Engineer: An arginine on a helix of endoribonuclease YbeY, from Cyanophyceae, faces two aspartates of a nanobody. YbeY is the target and the nanobody is the binder.

The target sequence is: MSVTVYVEVHQPLPGIDLAALPWQQWLQIWLHMVEPASARSYELTLRFTSDQAIQRLNHQFRHRDQPTDVLAFATRDEGVSLAPGEPEYLGDVIISVETAIQQAQVGQHPPLSEVAWLASHGLLHLLGWDHPDATQLAAMLAQQAQCLQAVGLAPPPLIFSGDYVHDDQTKGG

The starting binder is: QLQLVESGGGLVQAGGSMRLSCAASRNTEGYLMGWHRQAPGKQRELVAKIFGDYKEYADSVKGRFTISRDNTKNTVYLQMNSLKVEDTAVYYCAADDFEEGKDYWGQGTQVTVSS

Backbone model:
Amino acid sequence: MSVTVYVEVHQPLPGIDLAALPWQQWLQIWLHMVEPASARSYELTLRFTSDQAIQRLNHQFRHRDQPTDVLAFATRDEGVSLAPGEPEYLGDVIISVETAIQQAQVGQHPPLSEVAWLASHGLLHLLGWDHPDATQLAAMLAQQAQCLQAVGLAPPPLIFSGDYVHDDQTKGG
Amino acid sequence: QLQLVESGGGLVQAGGSMRLSCAASRNTEGYLMGWHRQAPGKQRELVAKIFGDYKEYADSVKGRFTISRDNTKNTVYLQMNSLKVEDTAVYYCAADDFEEGKDYWGQGTQVTVSS
């Protein structure tokens, strides 16, 4: 198994060079954890952008004219046949750096952990994970925590509010 | 600054096929690209859009039209199959530079479907 990660930084994270982080190694580890039997080569894009930019995408594709923390554009669901030896393009993960900073401040944890958390969440969505109920959400959050721990990052603390459902759909909003 | 030039339009019989091309003056890899159309006396409507390799279509063209891109040629395509008279319109290529909040539009190409 191999992965190529295209990193596009349109909004910098203060104090951290997002493009210099070892995304290639991290995503390789995460993919191996989630799809251990796969021998495929994978490709994906991580885009770090502003609230304004992600809001335009969220409006165009989710019909919600507001910023969000992460969007995932999965191409695996399009039923595209691959040529032999061709890498599978999983899709694009779009992260708002501004929302990530705000969420890290509220949760009193490092912004690096927040962006890694959002990247792992986006990856699971590219792989076809979803969280329509509390059990599947708990499984997804547990997998994300294991992903971060495997690369030496502390998972962000979840502030318990009595709402166990977190997704990018209207119900969670 | 970004220039978009559509080509490939013309006259086609119903049930026929046609491919439109949108040549961009530079790489559009980071843009939300789309095809829109405007029939006489009607408002311009979205036909198809592509972001990276992710694609969406208007309900009226699903299964008949395919949007694609070739980044080595800075070109976006609209393959139109099973054409209907109601597909007759001027077709416009659009690019959304969502990072800068700017839209770019081509001049359009006429597609006429005869019965």

Analyst: That arginine is the target's R56, which forms salt bridges with binder D96 and D103. Nearby, target L57, F61, F73 and I94 make a hydrophobic patch for binder F51. All structures and binding changes here are computed predictions, not laboratory measurements. Each mutant is made from and compared with the reference, meaning the best design so far.

Engineer: Does F to V at position 98 improve or spoil binding?

Analyst: It is predicted to do neither, so the reference stays. In CDR3, F98 rests against target R47, A53, R56 and L57. Valine reaches only L57, and binder F51 loses target D92. The full ring appears dispensable.

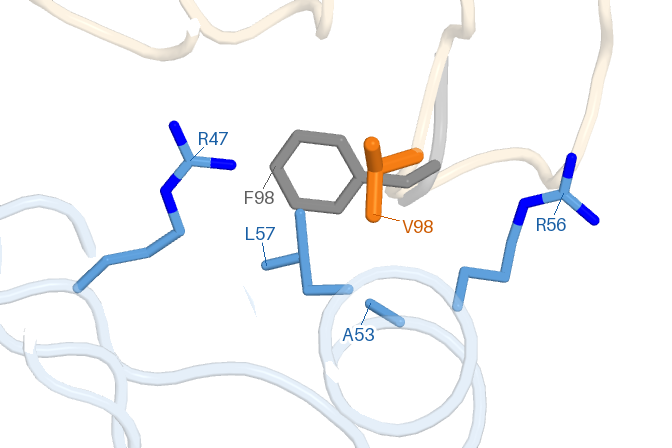
F to V at position 98, with the old side chain gray, the new one orange, and target R47, A53, R56 and L57 blue. The close-ups each come from a single predicted structure, whose polar contacts are dashed; the description keeps to bonds found in a majority of the models.

Engineer: How does F to A at position 98 compare with the reference?

Analyst: Its predicted affinity falls far short, and the binder cannot be placed reliably. Since valine is tolerated, the position probably needs some hydrophobic bulk against target L57, more than a methyl group supplies.

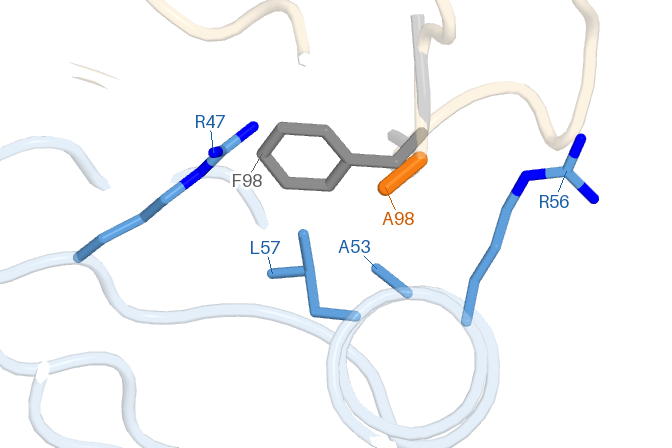
F to A at position 98, with target R47, A53, R56 and L57.

Engineer: Does G to R at position 101 build on the reference or undermine it?

Analyst: It badly undermines predicted binding. This CDR3 glycine only grazes target R56. With arginine the binder sits differently, forming a salt bridge to target D69, a hydrogen bond to Q103 and a contact with S161. These belong to another arrangement, so they do not simply add to the original interface.

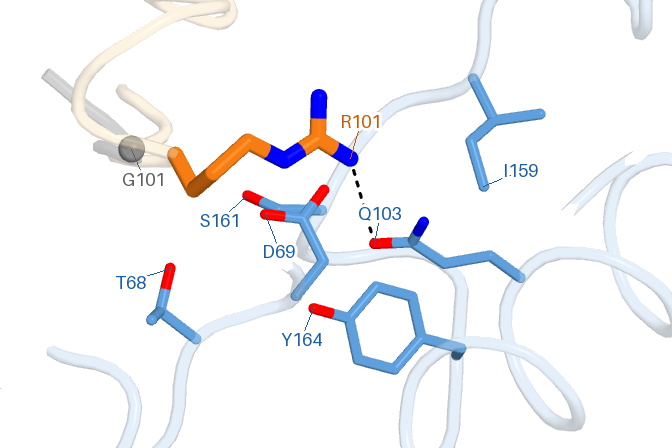
G to R at position 101, with the old binder overlaid on the new pose near target D69, Q103 and S161.

Engineer: Do F to L at position 51 and K to R at position 55 together help or harm binding?

Analyst: They are predicted to harm it greatly, leaving no dependable placement. In the reference's CDR2, F51 touches target L57, F61, F73, D92 and I94, while the K55 backbone hydrogen-bonds to target E78. Leucine may cover the patch too poorly, but the two effects cannot be separated.

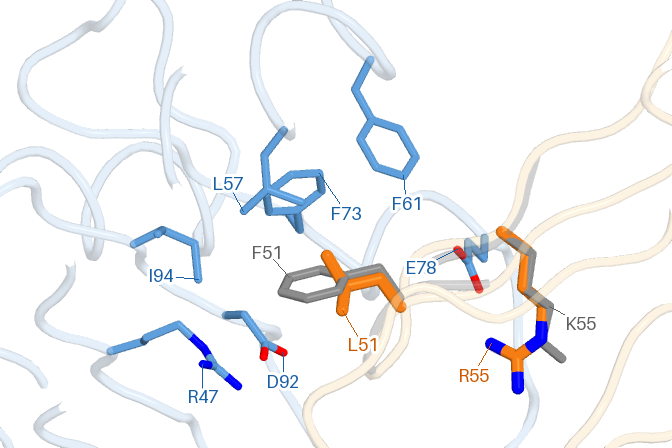
F to L at position 51 and K to R at position 55, overlaid on the earlier pose near target L57, F61, F73 and E78.

Engineer: How does Y to D at position 31, with F to V at position 98, compare?

Analyst: It far outperforms the reference in predicted affinity, and both mutations carry forward. V98 meets target A53, R56 and L57 but gives up R47, while binder F51 trades target D92 for R47. Valine alone is neutral, which points to D31, at least alongside V98. Yet neither tyrosine nor aspartate at this CDR1 position touches the target steadily, so direct contacts do not explain the gain.

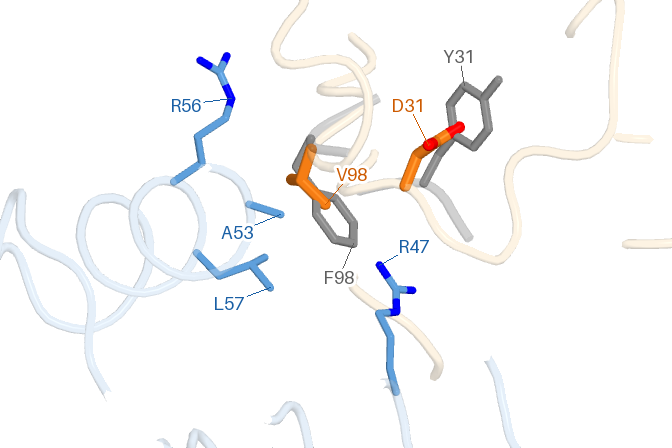
Y to D at position 31 and F to V at position 98, with target R47, A53, R56 and L57.

Engineer: Do G to R at position 52 and D to W at position 96 undermine this new reference or add to it?

Analyst: They severely undermine modelled binding. In CDR2, G52 only brushes target D92, whereas arginine forms salt bridges with target E8 and D92 but approaches the similarly charged R47. In CDR3, W96 lies against target R56 without the former salt bridge. The binder shifts, its K49 gaining a hydrogen bond to target Q60 as F51 and V98 lose target R47 and R56, respectively. Repulsion, the lost bridge or both could be responsible.

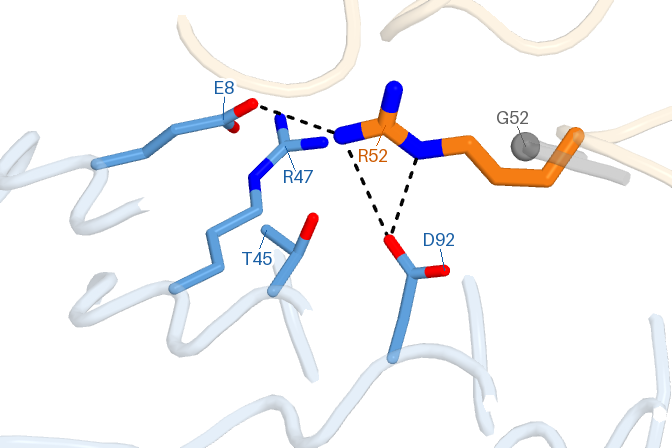
G to R at position 52, with target E8, T45, R47 and D92.

Engineer: Does G to I at position 30 tend to improve or spoil binding?

Analyst: Neither, by the prediction, so glycine stays. This CDR1 position loses its backbone hydrogen bond to target R47, and binder L32 and F51 lose target Q60 and R47, respectively. Binder D31 gains a salt bridge to R47, which may compensate.

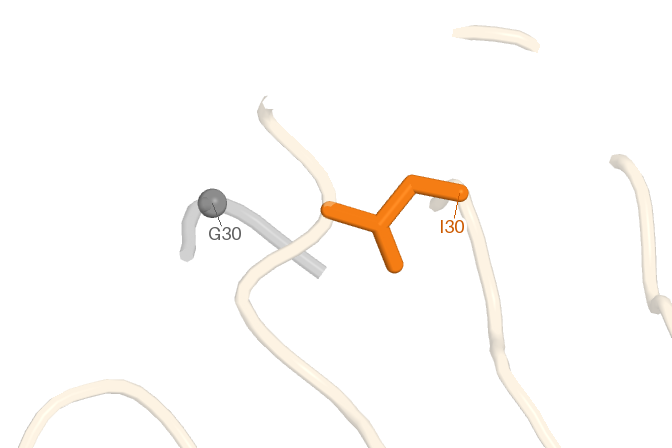
G to I at position 30, with the old binder overlaid on the new pose.

Engineer: Where does F to Y at position 51 stand against the reference?

Analyst: It matches it closely in predicted affinity and is not kept. The ring still covers target L57, F61, F73 and I94, and now hydrogen-bonds to R47. However, binder G30 and E99 lose their hydrogen bond and salt bridge to that arginine, suggesting an even exchange of partners.

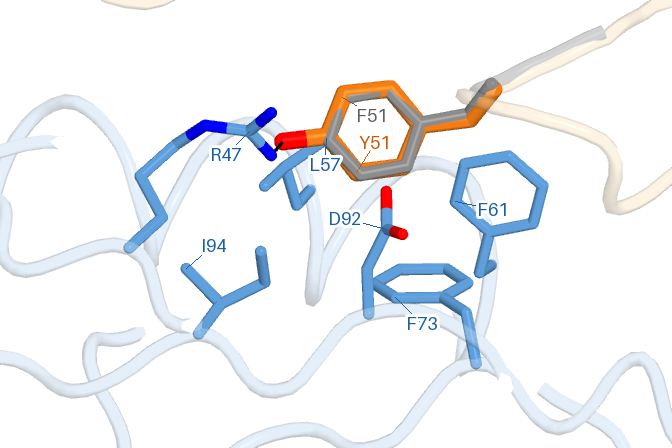
F to Y at position 51, with target R47, L57, F61, F73 and I94.

Engineer: Does K to W at position 49 build on what the reference does well, or undermine it?

Analyst: It undermines predicted binding. K49, in CDR2, leans on target F61 and hydrogen-bonds to the backbone of Q60. Tryptophan touches both but loses the bond, and extra bulk seems a poor substitute.

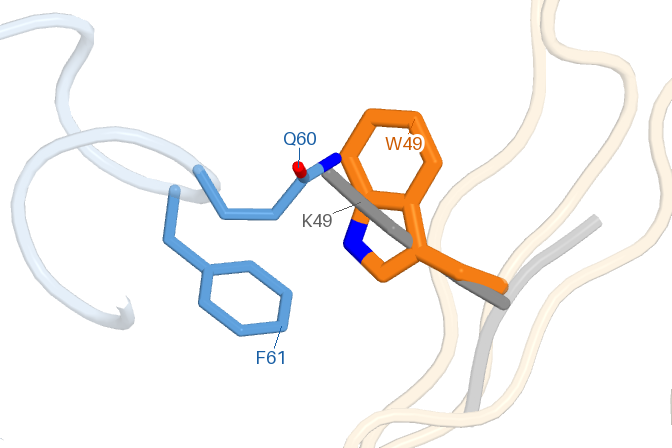
K to W at position 49, with target Q60 and F61.

Engineer: Is binding better or worse with E to L at position 100?

Analyst: It is predicted to be about the same, so glutamate stays. E100, in CDR3, has no steady partner, and leucine only skims target Q52, probably burying too little surface to matter.

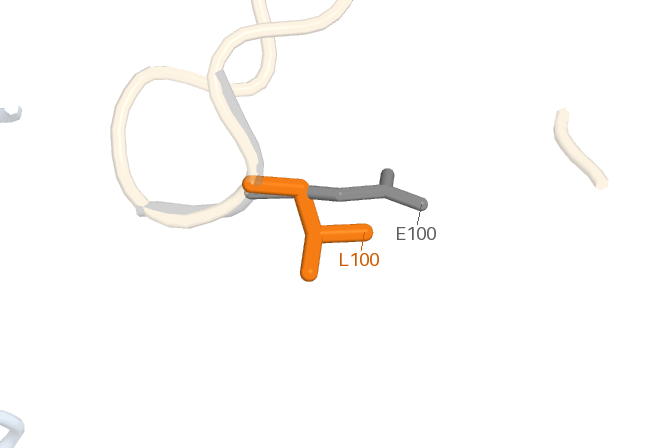
E to L at position 100 of the binder.

Engineer: How does G to A at position 30 compare in affinity?

Analyst: It is computed to match the reference closely, and glycine again stays. The hydrogen bond to target R47 survives. It comes from the backbone, and the added methyl apparently neither disturbs nor assists it.

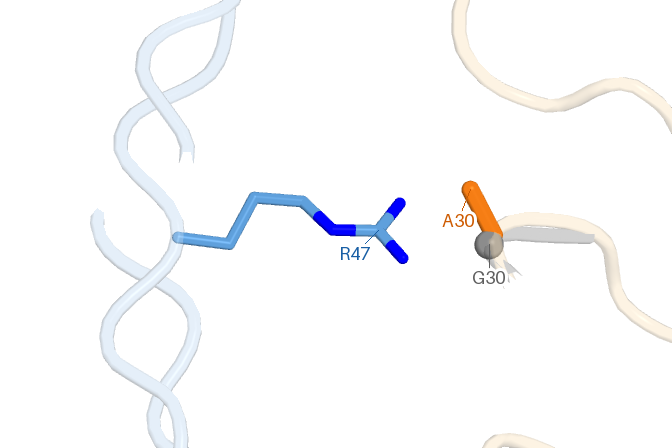
G to A at position 30, with target R47.

Engineer: Does D to R at position 96 undermine the reference or build on it?

Analyst: It sharply undermines predicted binding, and no trustworthy pose emerges. Aspartate pairs with target R56, whereas arginine would bring two positive charges together. The earlier mutant containing W96 also fits a need for this salt bridge, although it carries a second mutation.

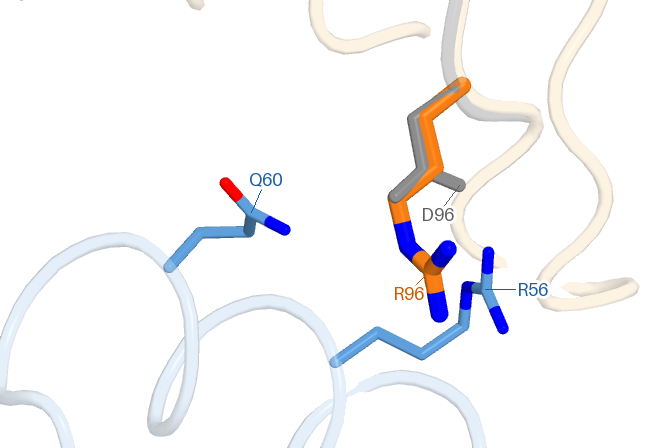
D to R at position 96, overlaid on the earlier pose near target R56 and Q60.

Engineer: Does D to R at position 53 improve or spoil binding?

Analyst: It is predicted to improve it, and this mutant becomes the reference. In CDR2, aspartate touches target T75, while arginine lies against target Y89. A long side chain with a flat, positive tip suits an aromatic ring, which may explain the gain.

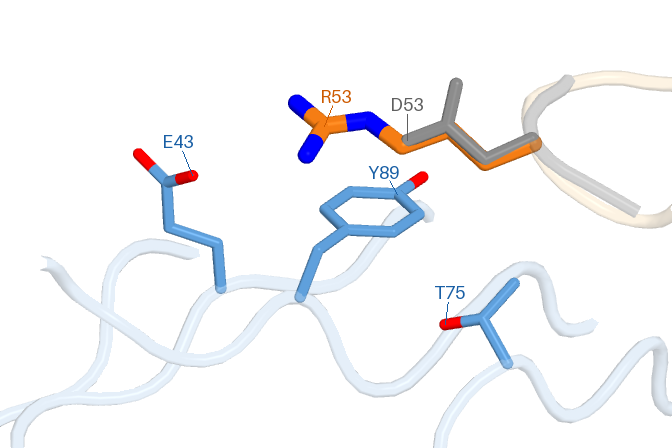
D to R at position 53, with target E43, T75 and Y89.

Engineer: How does G to K at position 101, with D to Q at position 103, measure up?

Analyst: It falls short of the reference in predicted affinity. G101 lightly touches target Q52 and R56, and lysine settles against Q52. Binder Q103 loses the salt bridge to R56 and finds no steady partner. Target R47 also swaps packing with binder F51 for E99. The missing bridge is a plausible cause, but lysine may contribute.

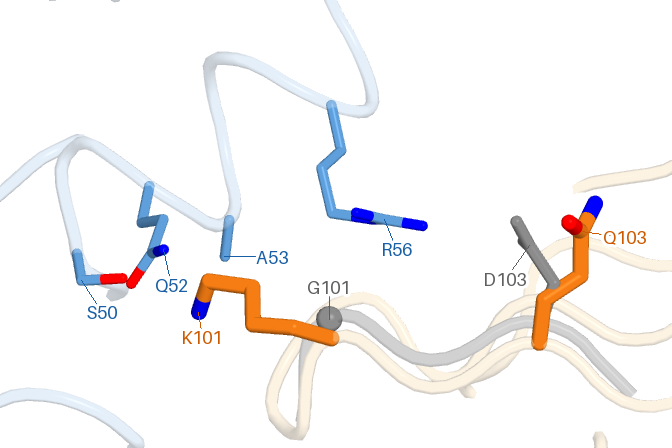
G to K at position 101 and D to Q at position 103, with target Q52, A53 and R56.

Engineer: Do R to S at position 53 and G to E at position 101 add to the reference or undermine it?

Analyst: They undermine expected binding. Serine gives up arginine's packing against target Y89, merely brushing it, T75 and E78. Glutamate makes fuller contact with target Q52 and R56 than glycine does. Losing the Y89 packing may be the cost, though neither mutation is isolated.

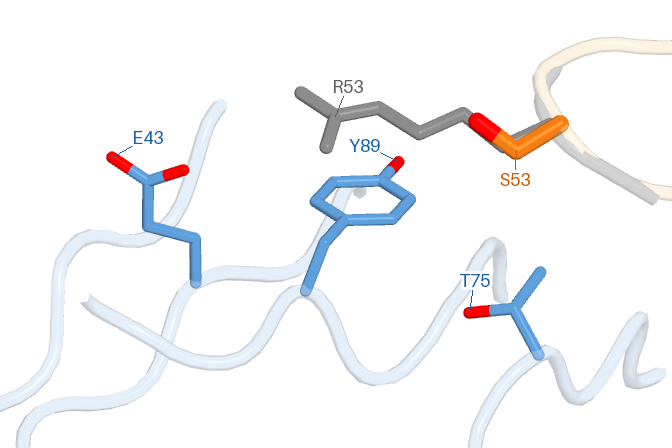
R to S at position 53, with target E43, T75 and Y89.

Engineer: Which design ranks best overall?

Analyst: The one combining Y to D at position 31, D to R at position 53 and F to V at position 98. It is predicted to bind far better than the start, with a confidently modelled interface.

Its sequence is: QLQLVESGGGLVQAGGSMRLSCAASRNTEGDLMGWHRQAPGKQRELVAKIFGRYKEYADSVKGRFTISRDNTKNTVYLQMNSLKVEDTAVYYCAADDVEEGKDYWGQGTQVTVSS

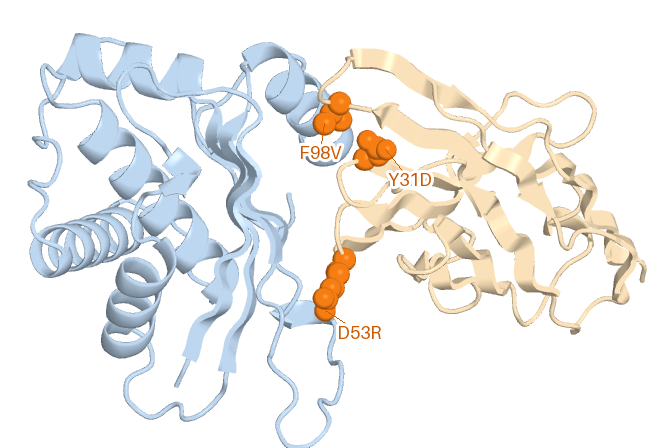
The whole final complex, with the target pale blue, the binder pale orange and side chains that differ from the start as orange spheres.

Engineer: What does this target want from a binder?

Analyst: The predictions favor hydrophobic packing flanked by acidic partners for the target's arginines. On the binder, that means an aromatic ring at 51 over target L57, F61, F73 and I94, supported by binder L32 and Y54, and valine or phenylalanine at 98. Binder D96 and D103 pair with target R56, and binder E99 with target R47. They also favor lysine at 49 for the target's Q60 backbone, arginine at 53 against target Y89, and aspartate over tyrosine at 31, for unclear reasons. Positions 30 and 100 tolerate the mutations tried.

They disfavor alanine at 98, tryptophan at 49 and arginine at 96 or 101. Glycine remains the cautious choice at 52 and 101, although much of that evidence comes from paired mutations.